Q: The target is the Bacteroidales bacterium UPF0102 protein GX125_07810, or possibly one domain of it: METARMKLGRLGEGAACEFLTQRGQTVIERNCRKGRLEIDIVTLDRNGVHFVEVKSRTAPVMAAPEENVTLCKQKKMAQAALRYLNTSKDERLKGDLEVNFDIVAVTFAGEKTLIDYFPNAFIPLYT

The starting design is a 64-residue minibinder: QPRFVINPSLAEQGEDEPPTITRSQFEEIQRMGIKYIRYDLEDGVYYLELEDGNEYFVRVKELQ

Here is the predicted structure of the unmutated complex.
Amino acid sequence: METARMKLGRLGEGAACEFLTQRGQTVIERNCRKGRLEIDIVTLDRNGVHFVEVKSRTAPVMAAPEENVTLCKQKKMAQAALRYLNTSKDERLKGDLEVNFDIVAVTFAGEKTLIDYFPNAFIPLYT
Amino acid sequence: QPRFVINPSLAEQGEDEPPTITRSQFEEIQRMGIKYIRYDLEDGVYYLELEDGNEYFVRVKELQ
């Protein structure tokens, strides 16, 4: 049985994918799980590959939300991204790509759906 | 000068519709460095804040 929170997450991810596609990004993968590593959405556009965290919620939301990602979560996302890129067989992901970490917050407010998008919300360190 | 700035208090003065821009114009704006986007899914309206502080309030023409 799907809980209300699980349904909220699924609907939010769907709305985020539609939004990113309308912005001209190509959705490569959704709900990617590689062991303990989870990636909500992977997209591609002229700016490279995007690893997207989707946050879903119900509101009222009167002001633009503040969205942050802890340093711990940033490290986990960077690790997941590296593993994904090292194991992907998608020809579009070969070569030197810029890597972007984005946040999409989806707010369901009655009959309205509001999307807040923060491209390049953080920049991972590469060694 | 900003080309697509919209006053959010327009509904009662007859200047209430954000301009509709082309897909090409939207891509050009996005290349200037986006800091934040708010999108109203039902109304199809984008609010865009650029890294330089410029703001846009627009709809995007769909070719489909």

Where do they meet?

A: The binder's first strand pairs with the target's strand running from Lys112 to Phe118, through backbone hydrogen bonds from binder Ile37, Tyr39 and Leu41. Alongside lies a target helix bearing Phe19, Gln22 and Arg23, which the binder's second helix also reaches. All structures and outcomes here are computed, not measured, with each effect drawn from comparing predicted interfaces.

Q: I'm tempted to drop Tyr36Ser from the panel. Would that mean missing a better binder?

A: No, drop it; predicted binding declines. Tyr36, on the binder's first strand, packs against target Ala64, Asp116 and Phe118 and hydrogen-bonds to Asp116. Serine keeps only the Phe118 contact and is probably too small to cover this surface, although binder Arg38 now leans on Asp116.

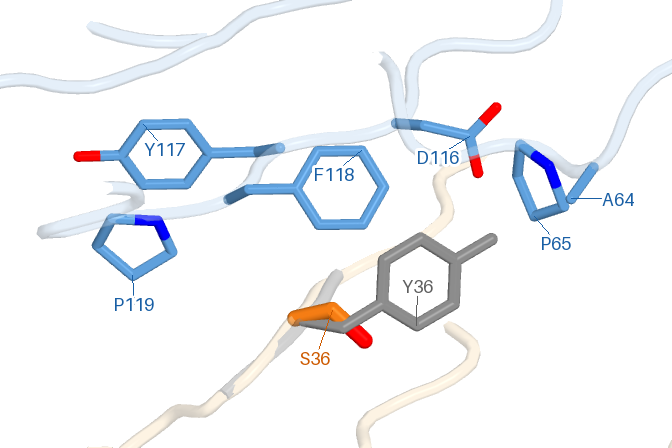
Tyr36Ser near target Ala64, Asp116 and Phe118, with the old side chain gray, the new one orange and target residues blue. Dashes in these pictures mark polar contacts in a single prediction; some don't hold up in repeat predictions, and the text doesn't count them.

Q: How does Tyr36Phe alter the way the binder recognises the target?

A: Predicted recognition is essentially unchanged, so the starting design stays. Phenylalanine gives up the hydrogen bond and the Ala64 contact but still lies against target Asp116 and Phe118. This suggests that the ring matters more than its hydroxyl.

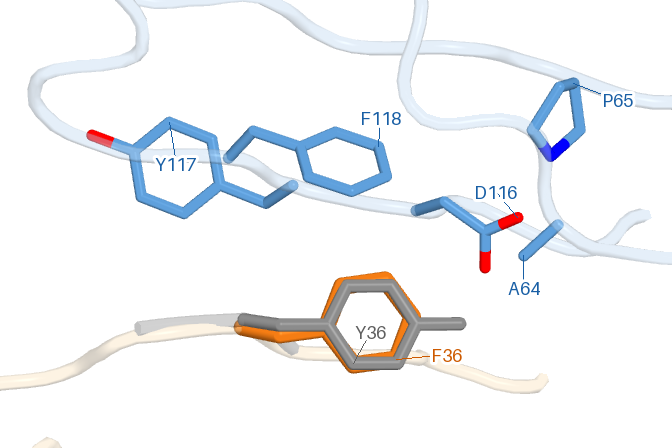
Tyr36Phe beside target Ala64, Asp116 and Phe118.

Q: Would Glu27Phe + Arg31Trp + Ile37Leu + Arg38Lys make the binder better?

A: Probably not; it looks far worse in the prediction. On the binder's second helix, Phe27 loses glutamate's salt bridge to target Arg46, while Trp31 packs against that arginine in place of a like charge. On the strand, Leu37 keeps target Phe19 and Tyr117 but loses Arg23, and Lys38 preserves the salt bridge to Asp116. No single substitution can be blamed.

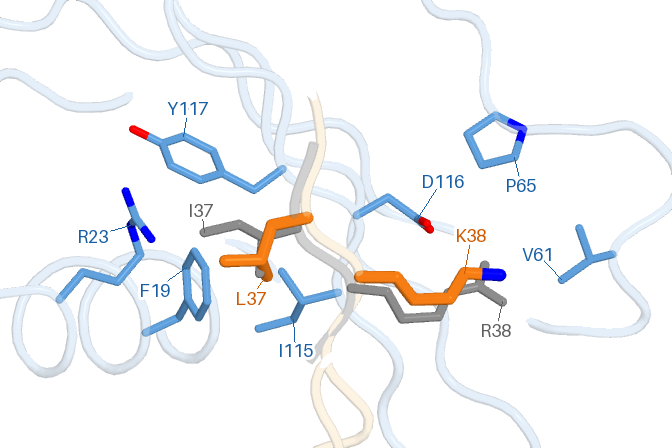
Ile37Leu and Arg38Lys with target Phe19, Arg23, Asp116 and Tyr117.

Q: Suppose I leave out Tyr36Ile. Would I miss a better binder?

A: No; predicted binding falls sharply. Where tyrosine rests on target Ala64, Asp116 and Phe118, isoleucine leaves the binder with no reliable placement. Since phenylalanine is tolerated, the position seems to need a flat aromatic ring, and a branched hydrophobic side chain is no substitute.

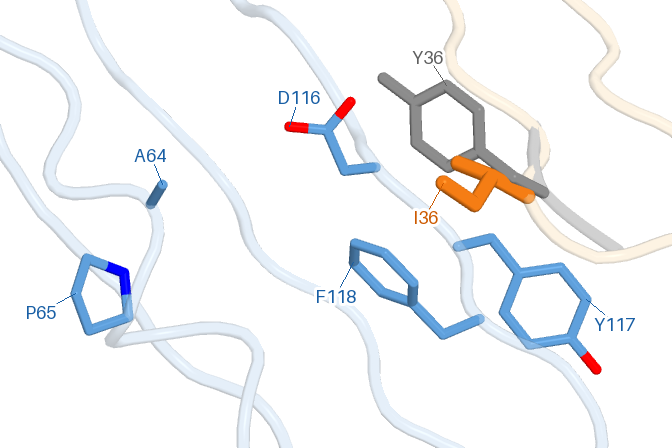
Tyr36Ile near target Ala64, Asp116 and Phe118.

Q: What does Ile6Asp do to recognition of the target?

A: Recognition is predicted to improve, making this the best design so far. Position 6 sits in a binder loop, and neither residue touches the target consistently. The only other change is that binder Tyr36 loses target Ala64, so the contacts don't explain the gain.

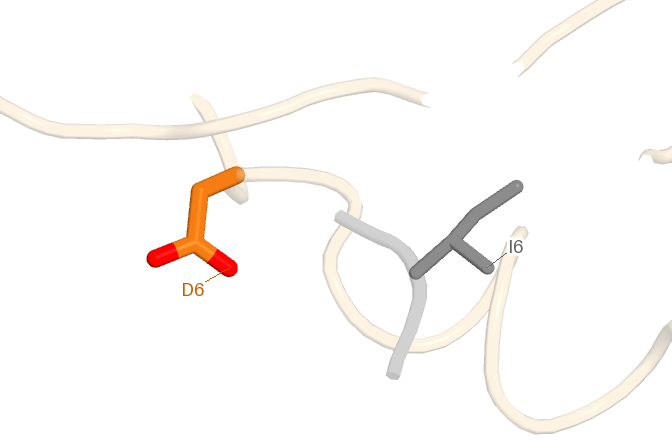
Ile6Asp, with the old binder overlaid on the new pose and no target residue near enough to draw.

Q: With Asp6 in place, would Asn54Ser improve the binder?

A: Probably not; predicted binding looks unchanged, and Asn54 stays. This position on the binder's third strand makes no lasting target contact with either small polar side chain. Binder Phe4 picks up target Ala64, to no evident benefit.

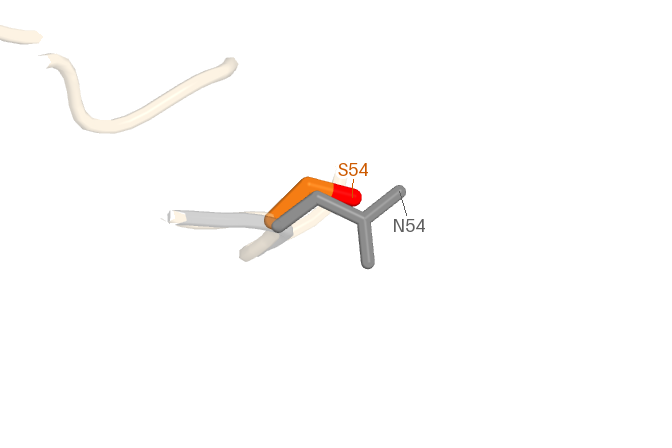
Asn54Ser, with no target residue close enough to show.

Q: I'm inclined to skip the binder's Tyr46Phe. Would I be passing over a better design?

A: No; predicted binding drops steeply. Tyr46, on the binder's second strand, only grazes target Phe19 and Gln22. With phenylalanine the binder shifts, and the ring meets a different hydrophobic patch, including target Leu82, Leu85, Val99 and Phe101. The decline may reflect that move more than any poor fit at the original site.

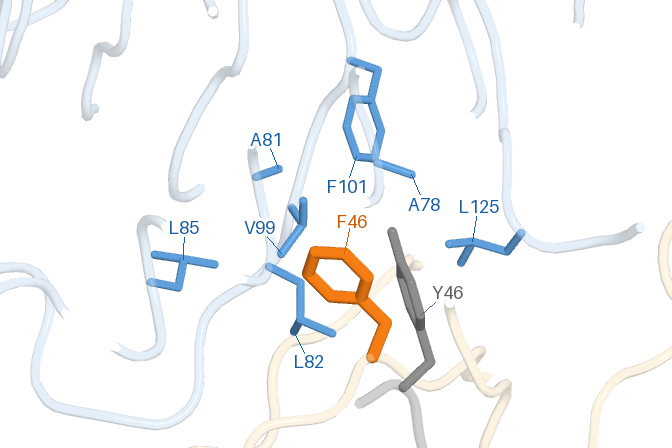
Tyr46Phe near target Leu82, Leu85, Val99 and Phe101, with the old binder overlaid on the new pose.

Q: How does Arg23Lys + Tyr36Ile + Ile37Val + Glu42Tyr in the binder affect recognition?

A: Predicted recognition worsens greatly, and no dependable pose emerges. Beforehand, binder Arg23 hydrogen-bonds to the backbone of target Gln22, Tyr36 covers Asp116 and Phe118, Ile37 lies against Phe19, Arg23 and Tyr117, and Glu42 brushes the loop end of the target's strand. Tyr36Ile is very damaging alone and could be enough here, so the others can't be judged.

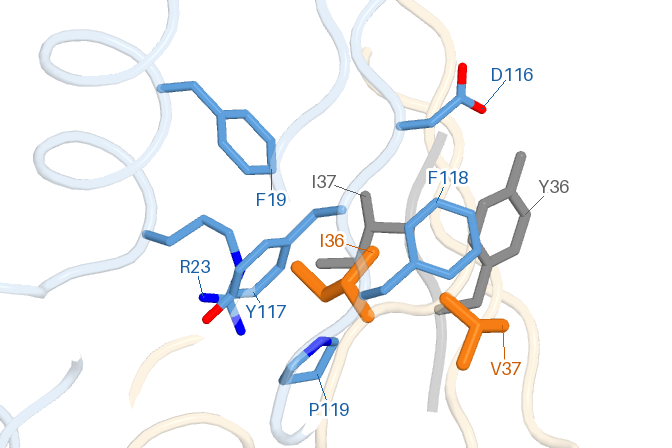
Ile37Val and Tyr36Ile overlaid on the earlier pose, beside target Phe19, Asp116, Tyr117 and Phe118.

Q: Would Gln30Tyr + Tyr36Pro + Arg38Met + Leu41Phe give a better binder?

A: Probably not; the prediction is much worse, with the binder's position left uncertain. The original residues supply hydrogen bonds to target Arg23, Asp116 and Thr113, plus Arg38's salt bridge to Asp116. Proline removes the aromatic ring and tends to disrupt strands, while methionine has no charge. Either could contribute, but this trial can't separate them.

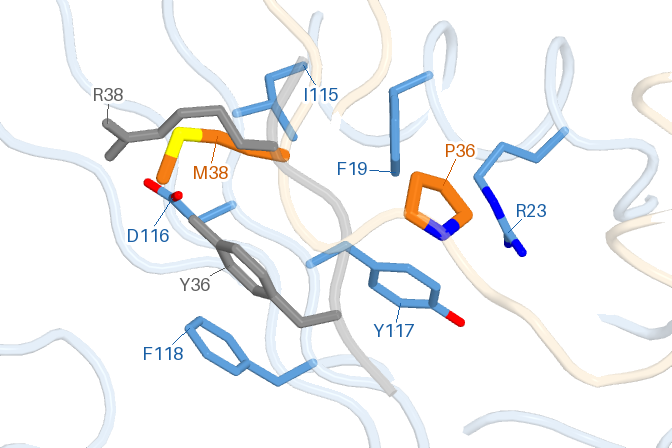
Tyr36Pro and Arg38Met overlaid on the earlier pose, near target Asp116, Tyr117 and Phe118.

Q: I'm tempted to drop Glu27Asn + Arg31Ala + Tyr39Phe + Tyr46Phe. Would I lose a better binder?

A: Yes, keep it; it is predicted to bind better and becomes the best design so far. Binder Phe39 retains tyrosine's contacts with target Phe19 and Ile115 and adds packing on Gln22. Binder Phe46 now rests against Phe19 and Gln22, which tyrosine only skimmed. Ala31 removes a positive charge near target Arg46, and Asn27 gives up only a faint touch on target Arg23. Binder Phe26 also gains target Arg23, and Leu41 gains Glu18.

Closer packing and less repulsion are plausible reasons, though no one substitution earns the credit. Tyr46Phe fares very badly alone, so its effect evidently depends on its company.

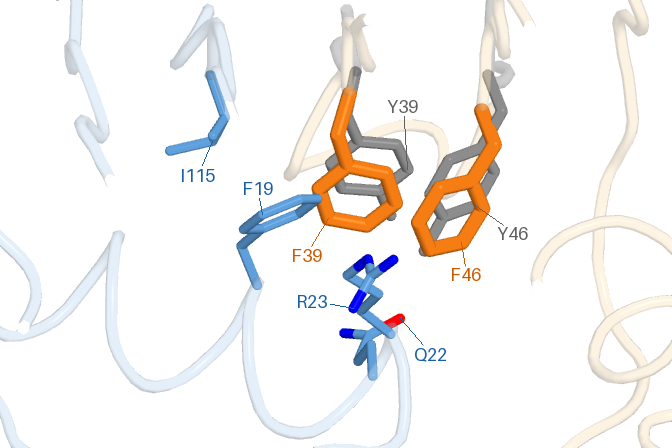
Tyr39Phe and Tyr46Phe with target Phe19, Gln22, Arg23 and Ile115.

Q: On that new background, how does Phe39Leu alter recognition?

A: It is predicted to worsen a great deal. Leucine keeps target Phe19 and Ile115 and the backbone pairing, but no longer reaches Gln22. Binder Phe46 loses Gln22 too, and Phe26 and Leu41 lose their contacts with the target helix. The larger ring at 39 seems to support this whole patch.

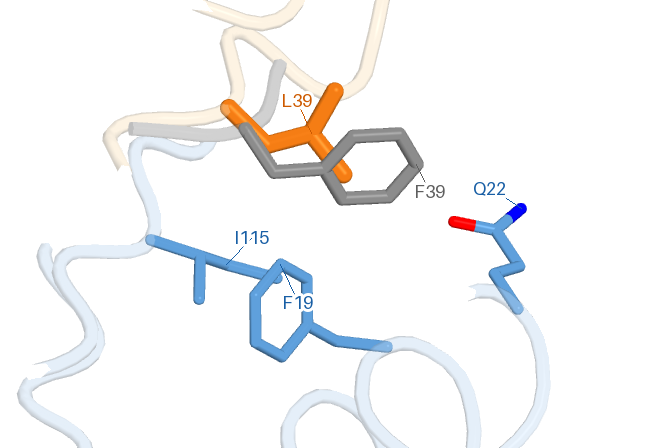
Phe39Leu among target Phe19, Gln22 and Ile115.

Q: Would Phe4Trp + Lys35Gln + Arg38Gly + Leu41Val help?

A: Probably not; predicted binding is far poorer, without a trustworthy pose. Binder Phe4 and Lys35 have little or no target contact to lose. Glycine, however, cannot replace Arg38's salt bridge to target Asp116 and favors strands poorly, and valine is shorter than the leucine that spans target Glu18 and Thr113. These are likely suspects, though neither is tested alone.

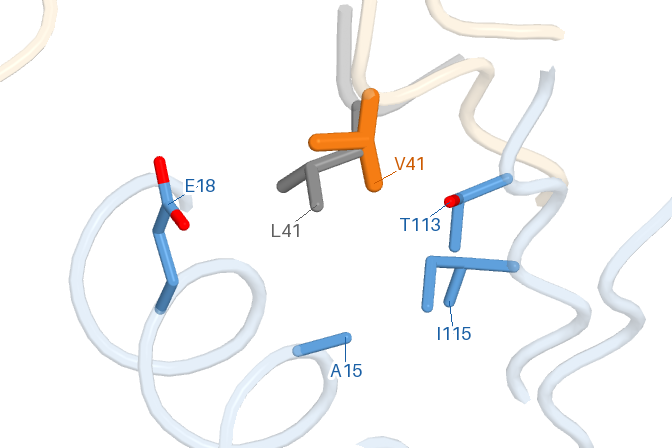
Leu41Val near target Ala15, Glu18, Thr113 and Ile115.

Q: If I strike Glu42Lys from the panel, do I miss a better binder?

A: No; binding is expected to decline. Glu42, in the loop after the binder's first strand, packs on target Lys112 and Thr113 and hydrogen-bonds to Thr113's side chain and backbone. Lysine makes only glancing contact, and binder Asp43 loses its salt bridge to Lys112. A positive charge probably sits poorly beside that target lysine.

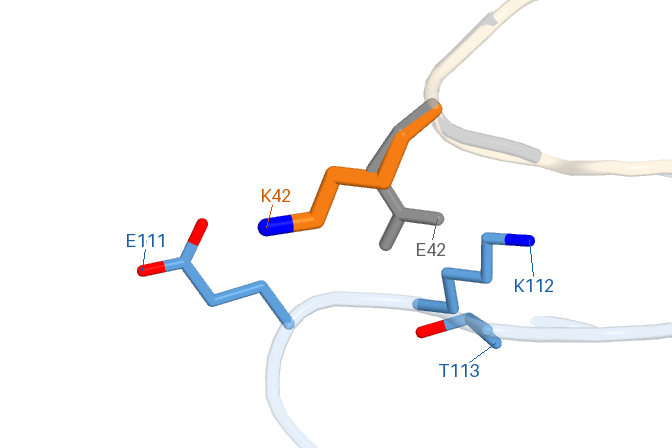
Glu42Lys beside target Glu111, Lys112 and Thr113.

Q: How does Arg3Pro + Phe4Leu + Lys35Glu + Asp43Glu change recognition?

A: Predicted recognition deteriorates sharply, and the binder shifts. Binder positions 3 and 4 have no stable target contact before or after, and Glu35 just brushes target Pro119, where lysine also brushed Tyr117 and Phe118. The clearest loss is Asp43's salt bridge to target Lys112, which glutamate fails to keep despite its matching charge. That could be a cause or a consequence of the shift.

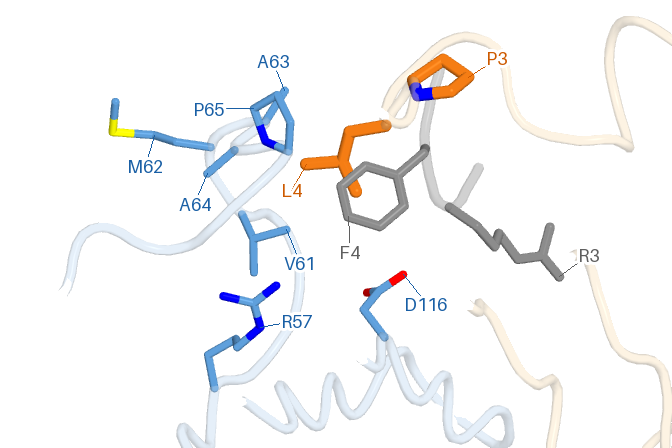
Phe4Leu and Arg3Pro near target Val61, Met62, Ala63 and Ala64.

Q: Would Arg23Asn + Gln30Met + Arg38Ser + Asp40Tyr make the binder better?

A: Probably not; it looks much worse as modelled. Binder Asn23 hydrogen-bonds to target Arg23 instead of Gln22's backbone, while Met30 loses glutamine's bonds to that arginine. Ser38 reduces the Asp116 salt bridge to a hydrogen bond, and Tyr40 keeps target Leu114 but loses the Lys112 salt bridge. Binder Tyr36 also lets go of Asp116, and Ile37 of Phe19. The polar losses may well add up.

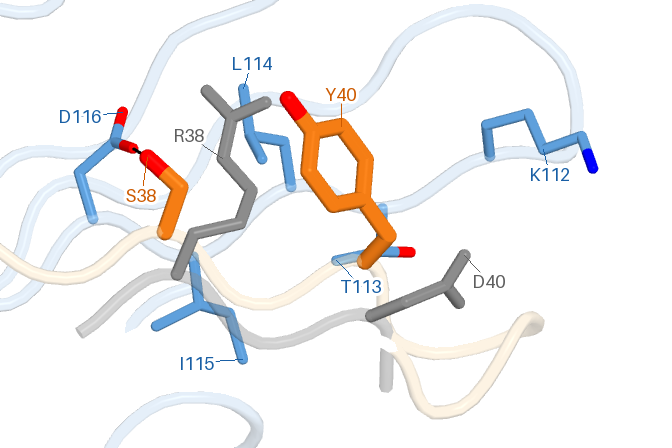
Asp40Tyr and Arg38Ser along target Lys112, Leu114 and Asp116.

Q: I'm tempted to set Phe4Glu aside. Would that cost me a better binder?

A: No; predicted binding weakens. Neither side chain in this binder loop holds a contact with the target. Yet binder Phe39 and Phe46 lose target Gln22 and Leu41 loses Glu18, while Tyr36 regains Ala64. The effect appears indirect, and the contacts don't show how it arises.

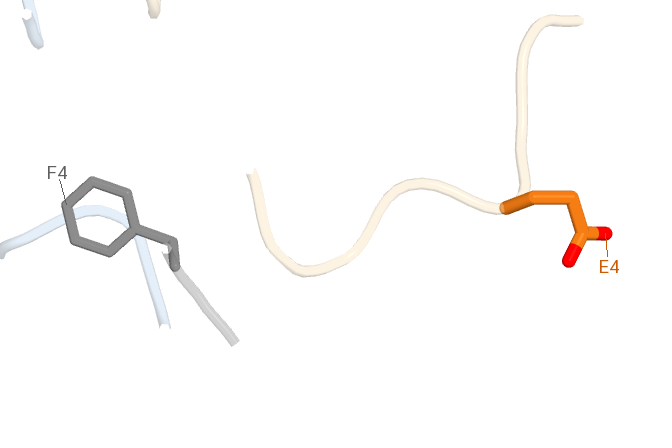
Phe4Glu, with the old binder overlaid on the new pose and no target residue within drawing range.

Q: How does the binder's Arg23Leu affect recognition?

A: Recognition worsens in the prediction. Leucine cannot make arginine's hydrogen bond to the backbone of target Gln22, and the binder shifts. Binder Phe26 loses target Arg23, Gln30 loses its bond to that residue's backbone, and Phe39 loses Gln22. The binder's arginine may therefore tether its helix to the end of the target's helix.

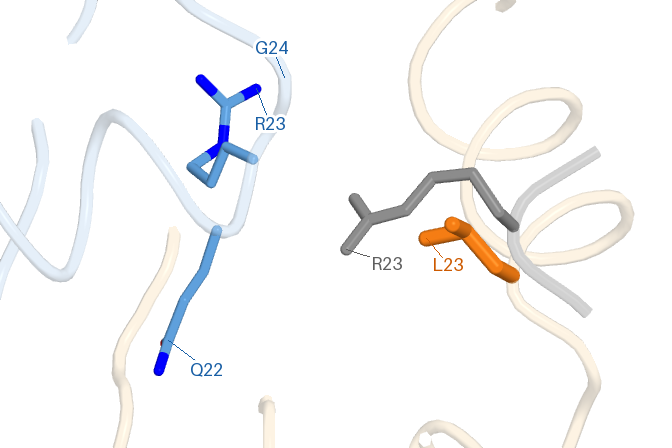
Binder Arg23Leu beside target Gln22, Arg23 and Gly24.

Q: Would Arg23Leu + Gln30Trp + Lys35Phe + Phe39Met improve the binder?

A: Probably not; predicted binding is far worse, and the binder has no convincing placement. The set removes the side chains that hydrogen-bond to target Gln22 and Arg23, replaces the lightly touching Lys35, and takes away the ring lying against target Phe19, Gln22 and Ile115. Arg23Leu alone does less harm, so the others probably add to it.

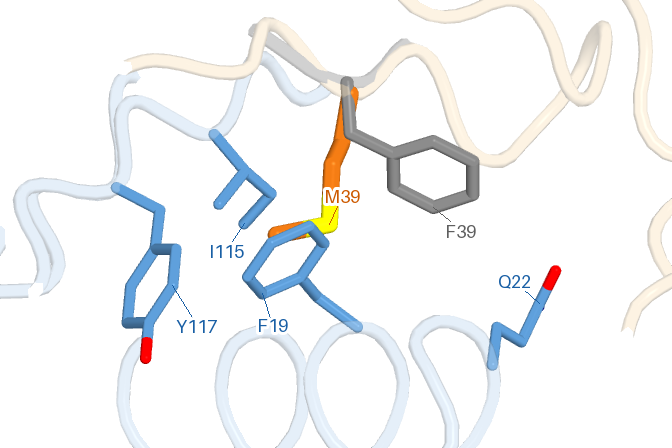
Phe39Met overlaid on the earlier pose, near target Phe19, Gln22, Ile115 and Tyr117.

Q: Which design comes out best overall?

A: The one carrying Ile6Asp + Glu27Asn + Arg31Ala + Tyr39Phe + Tyr46Phe, which has a confidently modelled interface and is predicted to bind better than the start: QPRFVDNPSLAEQGEDEPPTITRSQFNEIQAMGIKYIRFDLEDGVFYLELEDGNEYFVRVKELQ

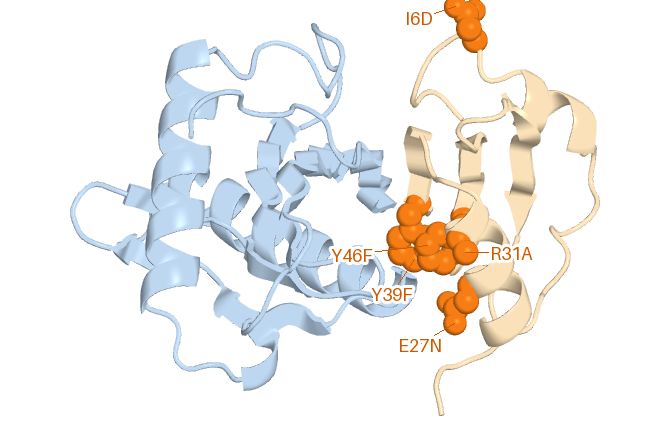
The whole final complex, with the target pale blue, the binder pale orange and side chains that differ from the start as orange spheres.

Q: What does this target want from a binder?

A: The predictions favor a strand paired with target Tyr117, Ile115 and Thr113 through binder positions 37, 39 and 41. They favor aromatic rings at 36, over target Asp116 and Phe118, and at 39, against Phe19, Gln22 and Ile115. Hydrophobic Ile37, Leu41, Phe26 and Phe46 complete the binder's packing against the target helix, though Phe46 succeeds only with accompanying substitutions.

Around that core, the favored design matches charges, with binder Arg38 facing target Asp116 and acidic residues at 40, 42 and 43 near Lys112. Binder Arg23 and Gln30 hydrogen-bond to the end of the target helix, and a neutral residue at 31 may avoid repelling target Arg46.

The predictions argue against non-aromatic residues at binder positions 36 and 39, lysine at 42 and leucine at 23. Even loop positions without target contacts need care, since aspartate is favored at 6 while glutamate is disfavored at 4.